User: What surface does this minibinder cover on its target, lipid A deacylase from Alteromonadales?

Target sequence: MKLYKLFLIAITLYAGAATAAQNYFSMSYIQGEGDVRGVKVAYQYALDYQIEGFEELEIYLEANANFFEYDDPKRYDANLGLSLSPVIFYPIGSIAGNRVFAEFGIGLSLLDDTKFAGKNISTHYQFEDRLGIAMKFGEAEQHSVSLKYFHYSNAGIKKPNPGLDFISLSYSRAL

Starting binder: VNFSPENIGIIKAIILIVATTVKAKKEGGGDDEDAKKKAHKEFKSKLKDVKEATGLSDKHVEILEAIHQIMLF

A model of the two together, with the target as the first chain:
């Protein structure tokens, strides 16, 4: 008797998880100022948390790694960045039945050097801010493509703080 | 394609945030507080026009202005 109620509860939790709780792995091409480019790999863990008044937000904790390359092979600037960022997705419409989202996130990064693309960024820590548009597709929304703008800064805690800016083209797949 | 006028306003605002942020950094080198303040004023003015054209809500305008501040500073 109570087993079917437990089963219905499990289905409800799973269905809620399936709509917002899929975890994703991402591969991105990143292009920045000063002929810096790279690859970003990311893991997005779906958070089982809803903000009151904003229940349509899909919320993730993203861990990512950036691998930077420069056109000048003699440049000894940062090659690796690690980040941890809360990310929100806000549904804004659809294309051919595929949901489209605005994406925003704020987090923290650590770079392996304070010299980056010919700039002094003063600190190994940098805040990671992103803003973009994503489309989820596939019957279970197991695929996503996105175009994002990333901004890294130390928020003026230490000068100089020139900021590091990237455009990112990303593909993500549910795990 | 199914985007409400309000959601088109959000898309336009995102484009404006990126464009004004990039412009301020090119003009001021990333550390120019006056260039950042000018860019934020420009964004707020253009966002008002987007609001009027698309019916973007006051709540969304406030959030988008806060996002621009975060991305810019």
């Amino acid at each position: 008797m109570k087993l079917y109620k437990l089963f219905l509860i499990a289905i409800t939790l799973y269905a809620g998880a399936a709509t917002a709780a899929q975890n994703y792995f991402s591969m991105s091409y990143i292009q920045g100022e000063g002929d810096v480019r790279g690859v970003k790999v990311a893991y997005q863990y779906a958070l089982d948390y809803q903000i009151e008044g904003f229940e349509e937000l899909e919320i993730y904790l993203e861990a990512n790694a950036n691998f930077f390359e420069y056109d000048d092979p003699k440049r000894y600037d940062a090659n690796l960045g690690l980040s941890l960022s809360p990310v929100i997705f806000y549904p804004i419409g659809s294309i051919a039945g595929n949901r489209v989202f605005a994406e925003f996130g704020i987090g923290l990064s650590l770079l392996d050097d304070t010299k980056f693309a010919g700039k002094n960024i003063s600190t190994h820590y940098q805040f990671e801010d992103r803003l973009g548009i994503a489309m989820k597709f596939g019957e279970a929304e197991q695929h996503s493509v996105s175009l994002k703008y990333f901004h890294y800064s130390n928020a003026g805690i230490k000068k100089p703080n020139p900021g590091l800016d990237f455009i990112s083209l990303s593909y993500s797949r549910a795990l | 394609v199914n985007f409400s006028p309000e959601n088109i306003g959000i898309i336009k605002a995102i484009i404006l945030i990126v464009a004004t942020t990039v412009k301020a950094k090119k003009e001021g080198g990333g550390d120019d507080e006056d260039a950042k303040k000018k860019a934020h004023k420009e964004f707020k003015s253009k966002l008002k026009d987007v609001k009027e054209a698309t019916g973007l809500s006051d709540k969304h305008v406030e959030i988008l202005e806060a996002i621009h501040q975060i991305m810019l500073f």

Model: It covers a largely hydrophobic face of strands, including target I92, F104, L131 and Y149, and reaches the loop around target N161. The binder's first and third helices make most of the contacts. All structures and binding changes here are computed, and none is confirmed by measurement.

User: Does the binder change F3Y make the association less stable?

Model: Yes, it is predicted to be less stable. F3, in the binder's opening loop, lies against target I92, G93, I95 and V100. Tyrosine keeps I92 and G93 but loses the others, and a new contact between binder I14 and target A102 does not compensate. The hydroxyl probably suits this nonpolar patch poorly.

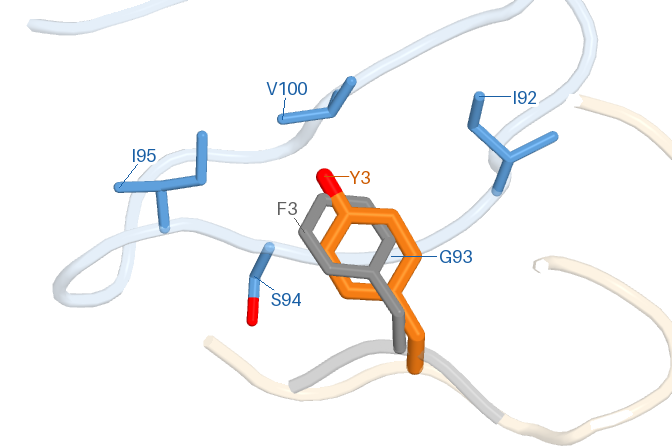
F3Y beside target I92, G93, I95 and V100, with the old side chain gray, the new one orange and target residues blue. The close-ups each come from a single predicted structure, whose polar contacts are dashed; the discussion ignores those that don't recur across predictions.

User: With I67F, would the binder hold on more firmly?

Model: No, about as firmly as before in the prediction. In the third helix, I67 touches target F104 and L131, and phenylalanine adds I106 and R130. However, binder I70 loses target F104 and binder M71 loses target R130, so the ring may mostly take over its neighbors' contacts. The starting design remains the reference, the best so far.

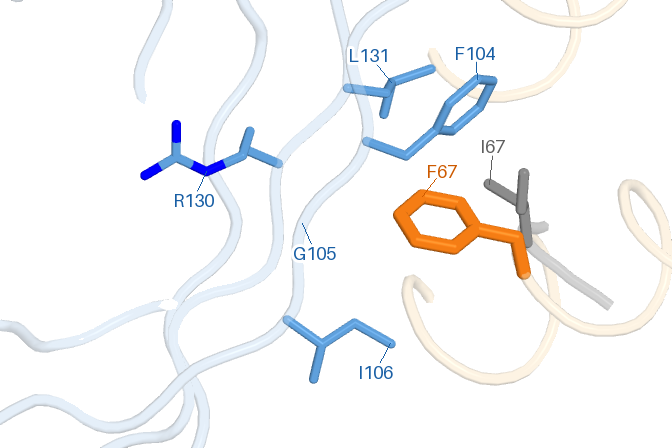
I67F with target F104, I106, R130 and L131.

User: What is the expected affinity change for F3E?

Model: A predicted decrease. Glutamate gives up the ring's hold on target I92, G93, I95 and V100 and finds no lasting partner. A carboxylate has little to gain among hydrocarbon side chains, so it likely favors water. The change is dropped.

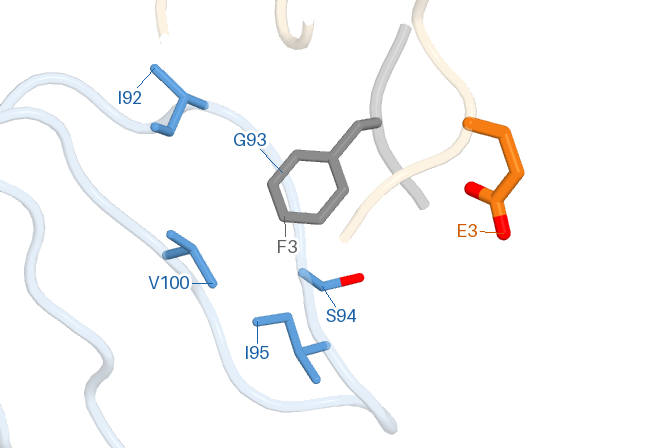
F3E with target I92, G93, I95 and V100.

User: If the reference acquires I17Y, which way does binding move?

Model: Sharply downward, by prediction. I17, in the first helix, rests against target L131. Tyrosine keeps that contact and reaches target Y149, but binder I67 loses L131, and binder I70 loses target F104 and I106. The bulky ring may push the third helix out of place, and I17 stays.

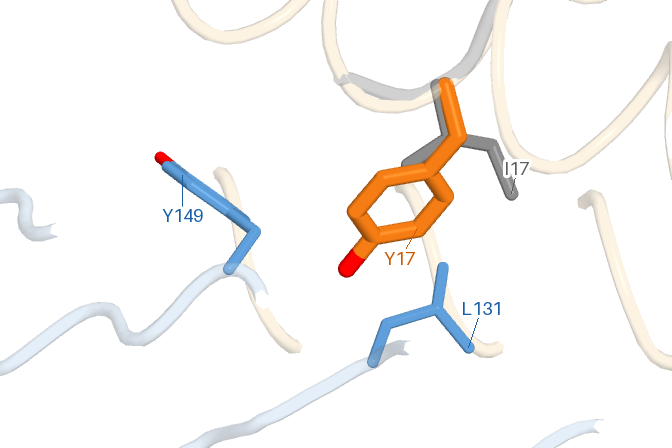
I17Y with target L131 and Y149.

User: Does I14F destabilize the complex?

Model: No, computed stability is about the same. This first-helix position also touches target L131, and phenylalanine extends to A102. Meanwhile binder I10, T21 and I67 lose target I92, Y149 and L131, respectively. Gains and losses seem to cancel, and the reference is unchanged.

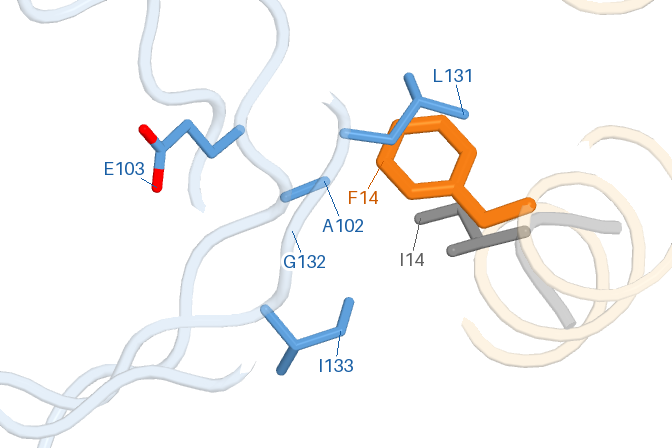
I14F with target A102, L131 and I133.

User: Would D31T give a firmer hold?

Model: No, the modelled hold is much as before. Binder D31, in a loop, forms a salt bridge with target K159 and a hydrogen bond to the backbone of N161. Threonine trades both for contact with P162. Those polar bonds may be worth little because water competes for them. D31 is kept.

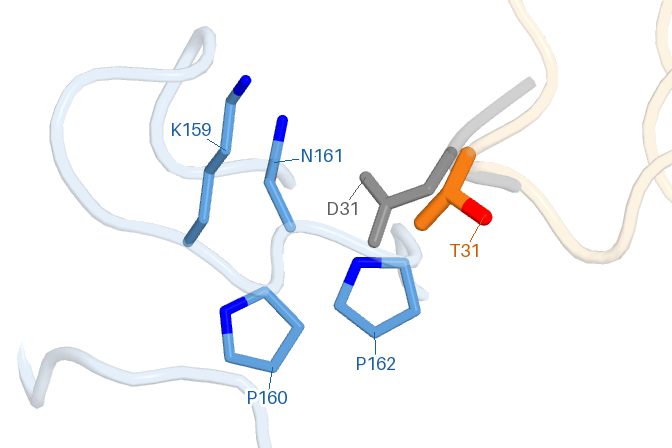
D31T with target K159, N161 and P162.

User: What affinity change is expected from F3L together with E33K?

Model: Affinity is predicted to fall. Leucine retains only target G93 from the phenylalanine's patch. Binder E33, in the second helix, just grazes target K159, and lysine there has no persistent contact. The lost packing is the likelier cause, though this mutant cannot separate the changes. Neither is kept.

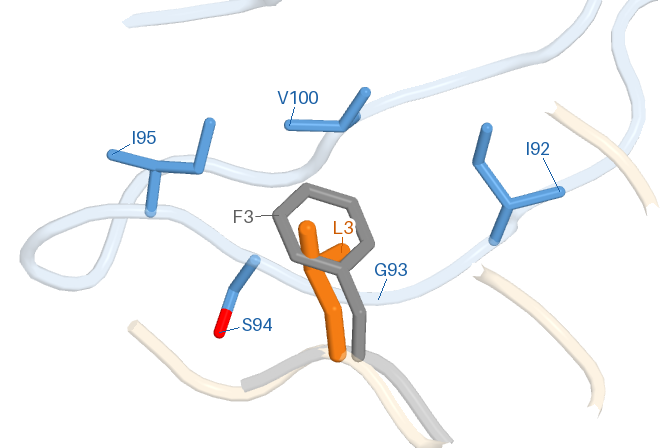
F3L with target I92, G93, I95 and V100.

User: Suppose the reference takes M71F. Where does binding go?

Model: Upward, according to the prediction. M71, in the third helix, touches target D129, R130 and Y149, and its backbone hydrogen-bonds to H151. Phenylalanine preserves all this and also lies against F104, L131 and H151. Binder K25 gains target G163, while binder I70 loses target F104. The flat ring appears to fill this partly aromatic site more fully, and the mutant becomes the reference.

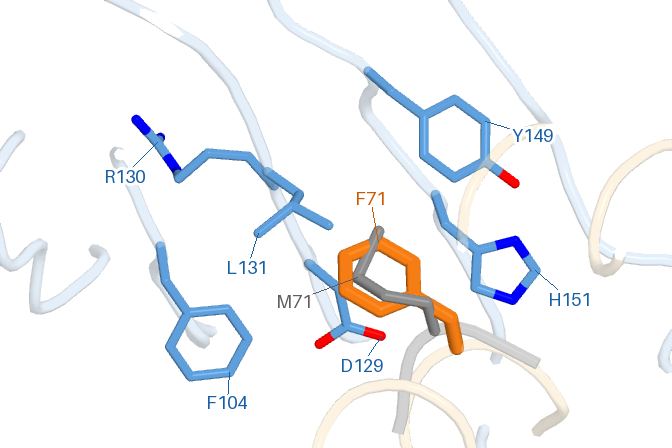
M71F with target F104, D129, R130, L131, Y149 and H151.

User: Do D31Q and F71A together make the association less stable?

Model: Yes, much less stable in the prediction. Alanine gives up the ring's broad contact and only brushes target H151. Glutamine 31 keeps target P160 but loses N161, and binder K25 loses target G163 and D165. Since D31T made little difference, the emptied site at 71 is the likelier cause, but it is not tested alone. Both are discarded.

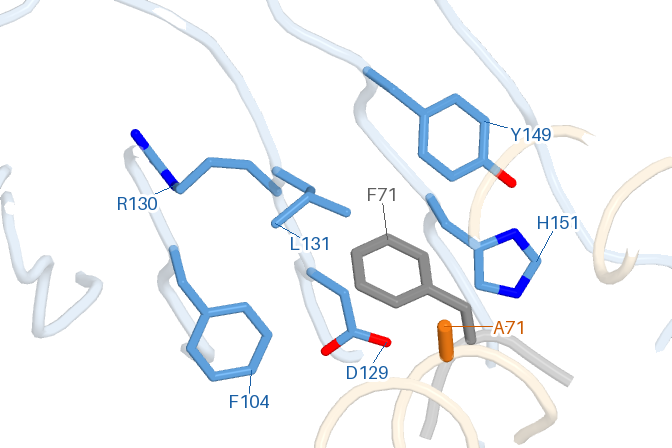
F71A with target F104, L131, Y149 and H151.

User: Would the binder grip more firmly with I70E?

Model: No, the predicted grip is far weaker. In the reference, third-helix I70 touches target I106. Glutamate keeps that contact and adds a hydrogen bond to target Y4 and a salt bridge with target K5, but it sits close to the negative target D129. Binder K25 and F73 also lose target G163 and A155, respectively. Repulsion and the cost of shedding water plausibly outweigh the new bonds, so I70 stays.

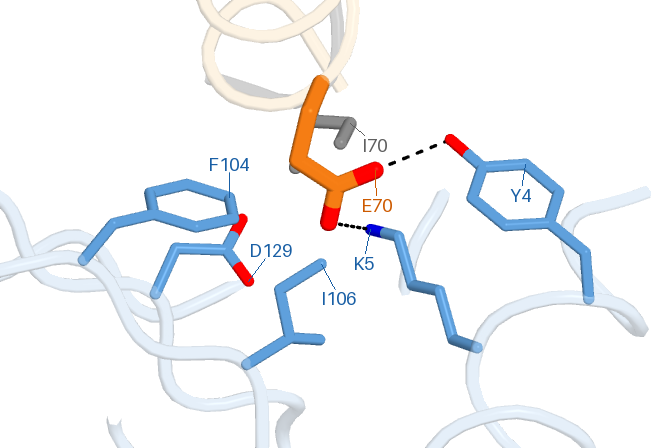
I70E with target Y4, K5, I106 and D129.

User: What is the expected effect on affinity of H60K with F73L?

Model: A predicted increase. In the third helix, lysine 60 hydrogen-bonds to target Y90, as histidine did. At the binder's C-terminus, leucine 73 touches target A155 and keeps the backbone hydrogen bonds to S153 and N161 seen with phenylalanine. These unchanged contacts do not explain the gain, and neither change can be credited alone. Both join F71 in the new reference.

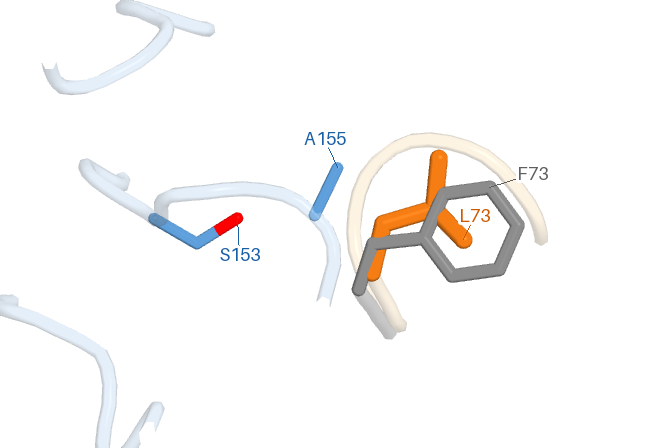
F73L with target S153 and A155.

User: If that reference acquires I70M and F71Y, which way does binding move?

Model: Steeply downward, the prediction says. Methionine 70 touches target I106, as isoleucine did. Tyrosine 71 hydrogen-bonds to the backbone of target G105 and R130 and touches I106, but leaves F104, L131, Y149 and H151, including the backbone bond to H151. Binder T21 also loses target Y149. The hydroxyl may draw the ring out of position, although I70M could contribute. The pair is dropped.

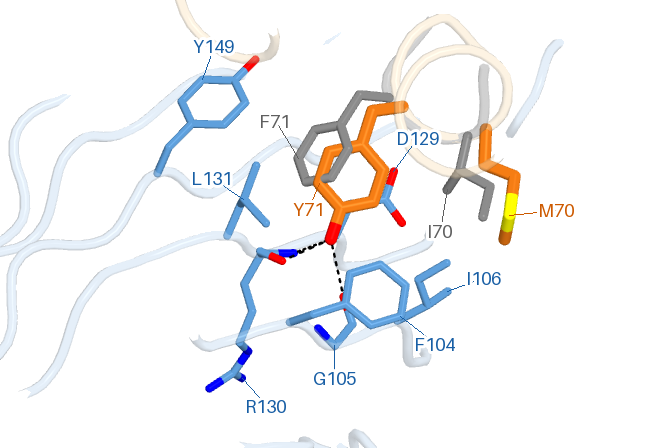
F71Y and I70M with target F104, G105, I106, R130 and Y149.

User: Does going back with F71M make the complex less stable?

Model: No, predicted stability is about the same. Methionine keeps only target D129 and Y149, but binder I67 regains target L131, binder D31 bridges to target K159, and binder K25 touches target E33. These may compensate. F71 stays, though its earlier advantage does not show up alongside K60 and L73.

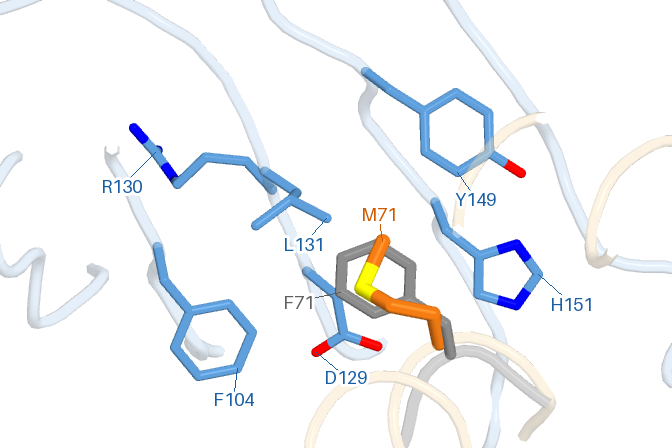
F71M with target F104, D129, L131, Y149 and H151.

User: With I67A and I70F, would the hold be firmer?

Model: No, it is predicted to be weaker. Position 67 still touches target F104, and 70 still touches target I106. However, binder T21 and V22 lose target Y149, and the backbone bond from binder L73 shifts from target N161 to H151. Redistributing bulk along the third helix may alter how the binder sits. The changes cannot be judged separately, and both isoleucines stay.

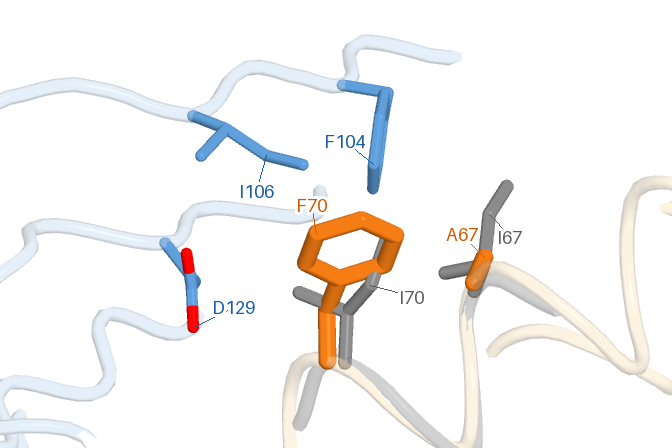
I67A and I70F with target F104, I106 and D129.

User: What affinity change is expected for N7D?

Model: None to speak of in the prediction. N7, in the first helix, touches target I92 and hydrogen-bonds to its backbone. Aspartate lacks the amide donor and keeps only the touch, while binder V1 gains target I95. The bond seems dispensable or offset, and the reference stands.

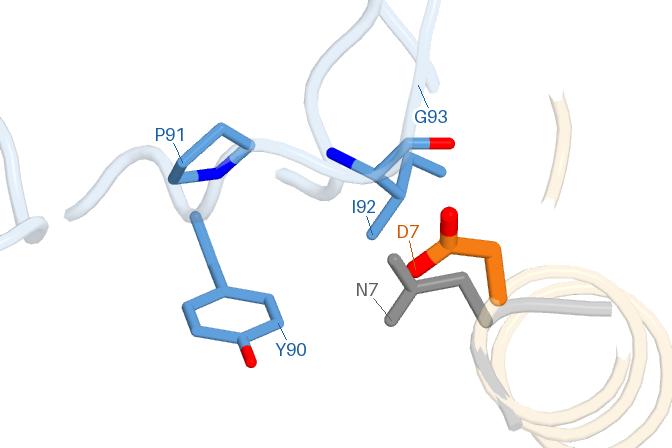
N7D with target Y90, P91, I92 and G93.

User: If the reference takes V18M and F71Y, where does binding go?

Model: Far downward, as modelled. In the first helix, methionine 18 touches target Y149, as valine did. Tyrosine 71 again bonds to the backbone of target G105 and R130. It keeps L131 this time but loses F104, Y149 and H151, and binder T21 again loses Y149. A similar rearrangement in both mutants points to the tyrosine, though it is never tested alone. Neither change is kept.

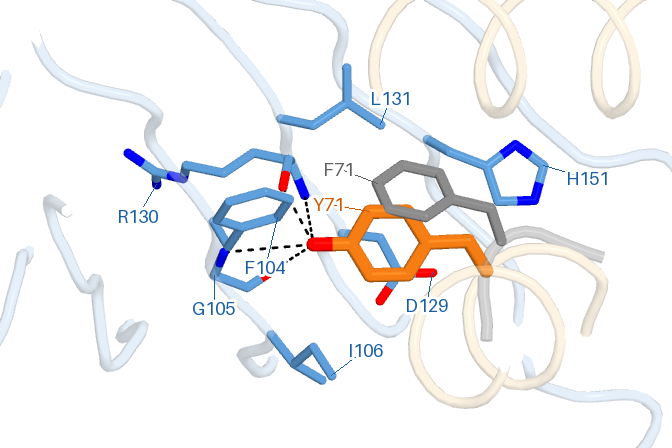
F71Y with target F104, G105, R130, L131 and H151.

User: Which design is best overall?

Model: The one carrying H60K, M71F and F73L. It is predicted to bind far better than the start, and its modelled interface is confident.

Final binder: VNFSPENIGIIKAIILIVATTVKAKKEGGGDDEDAKKKAHKEFKSKLKDVKEATGLSDKKVEILEAIHQIFLL

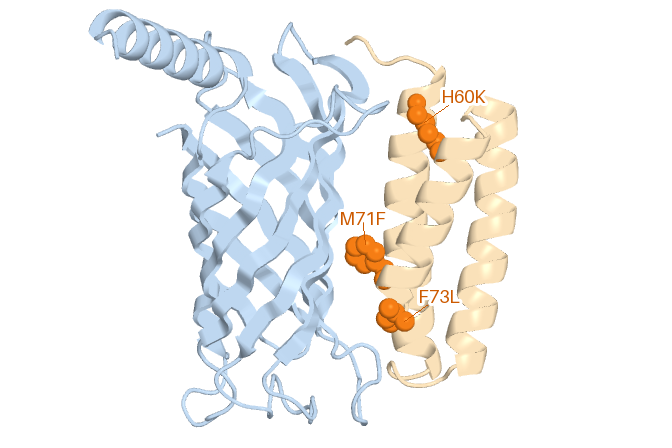
The final complex, with the target pale blue, the binder pale orange and side chains that differ from the start as orange spheres.

User: What does this target want from a binder?

Model: The predictions favor well-fitted nonpolar side chains across its strands. They favor phenylalanine at binder position 3, against target I92, I95 and V100, and isoleucine at 17 and 70, against target L131 and I106. At 71, near target D129 and Y149, they favor a large hydrophobic residue, with methionine matching phenylalanine in the final setting. K60 and L73 are supported only as a pair.

Positions 14 and 67 tolerate phenylalanine without predicted gain, and the polar bonds at 7 and 31 appear replaceable. The predictions argue against tyrosine at 3 or 17 and glutamate at 3 or 70. With less certainty, because they come only in pairs, they also disfavor leucine at 3, alanine or tyrosine at 71, and I67A with I70F. Here a new hydrogen bond or salt bridge does not appear to repay disturbed packing.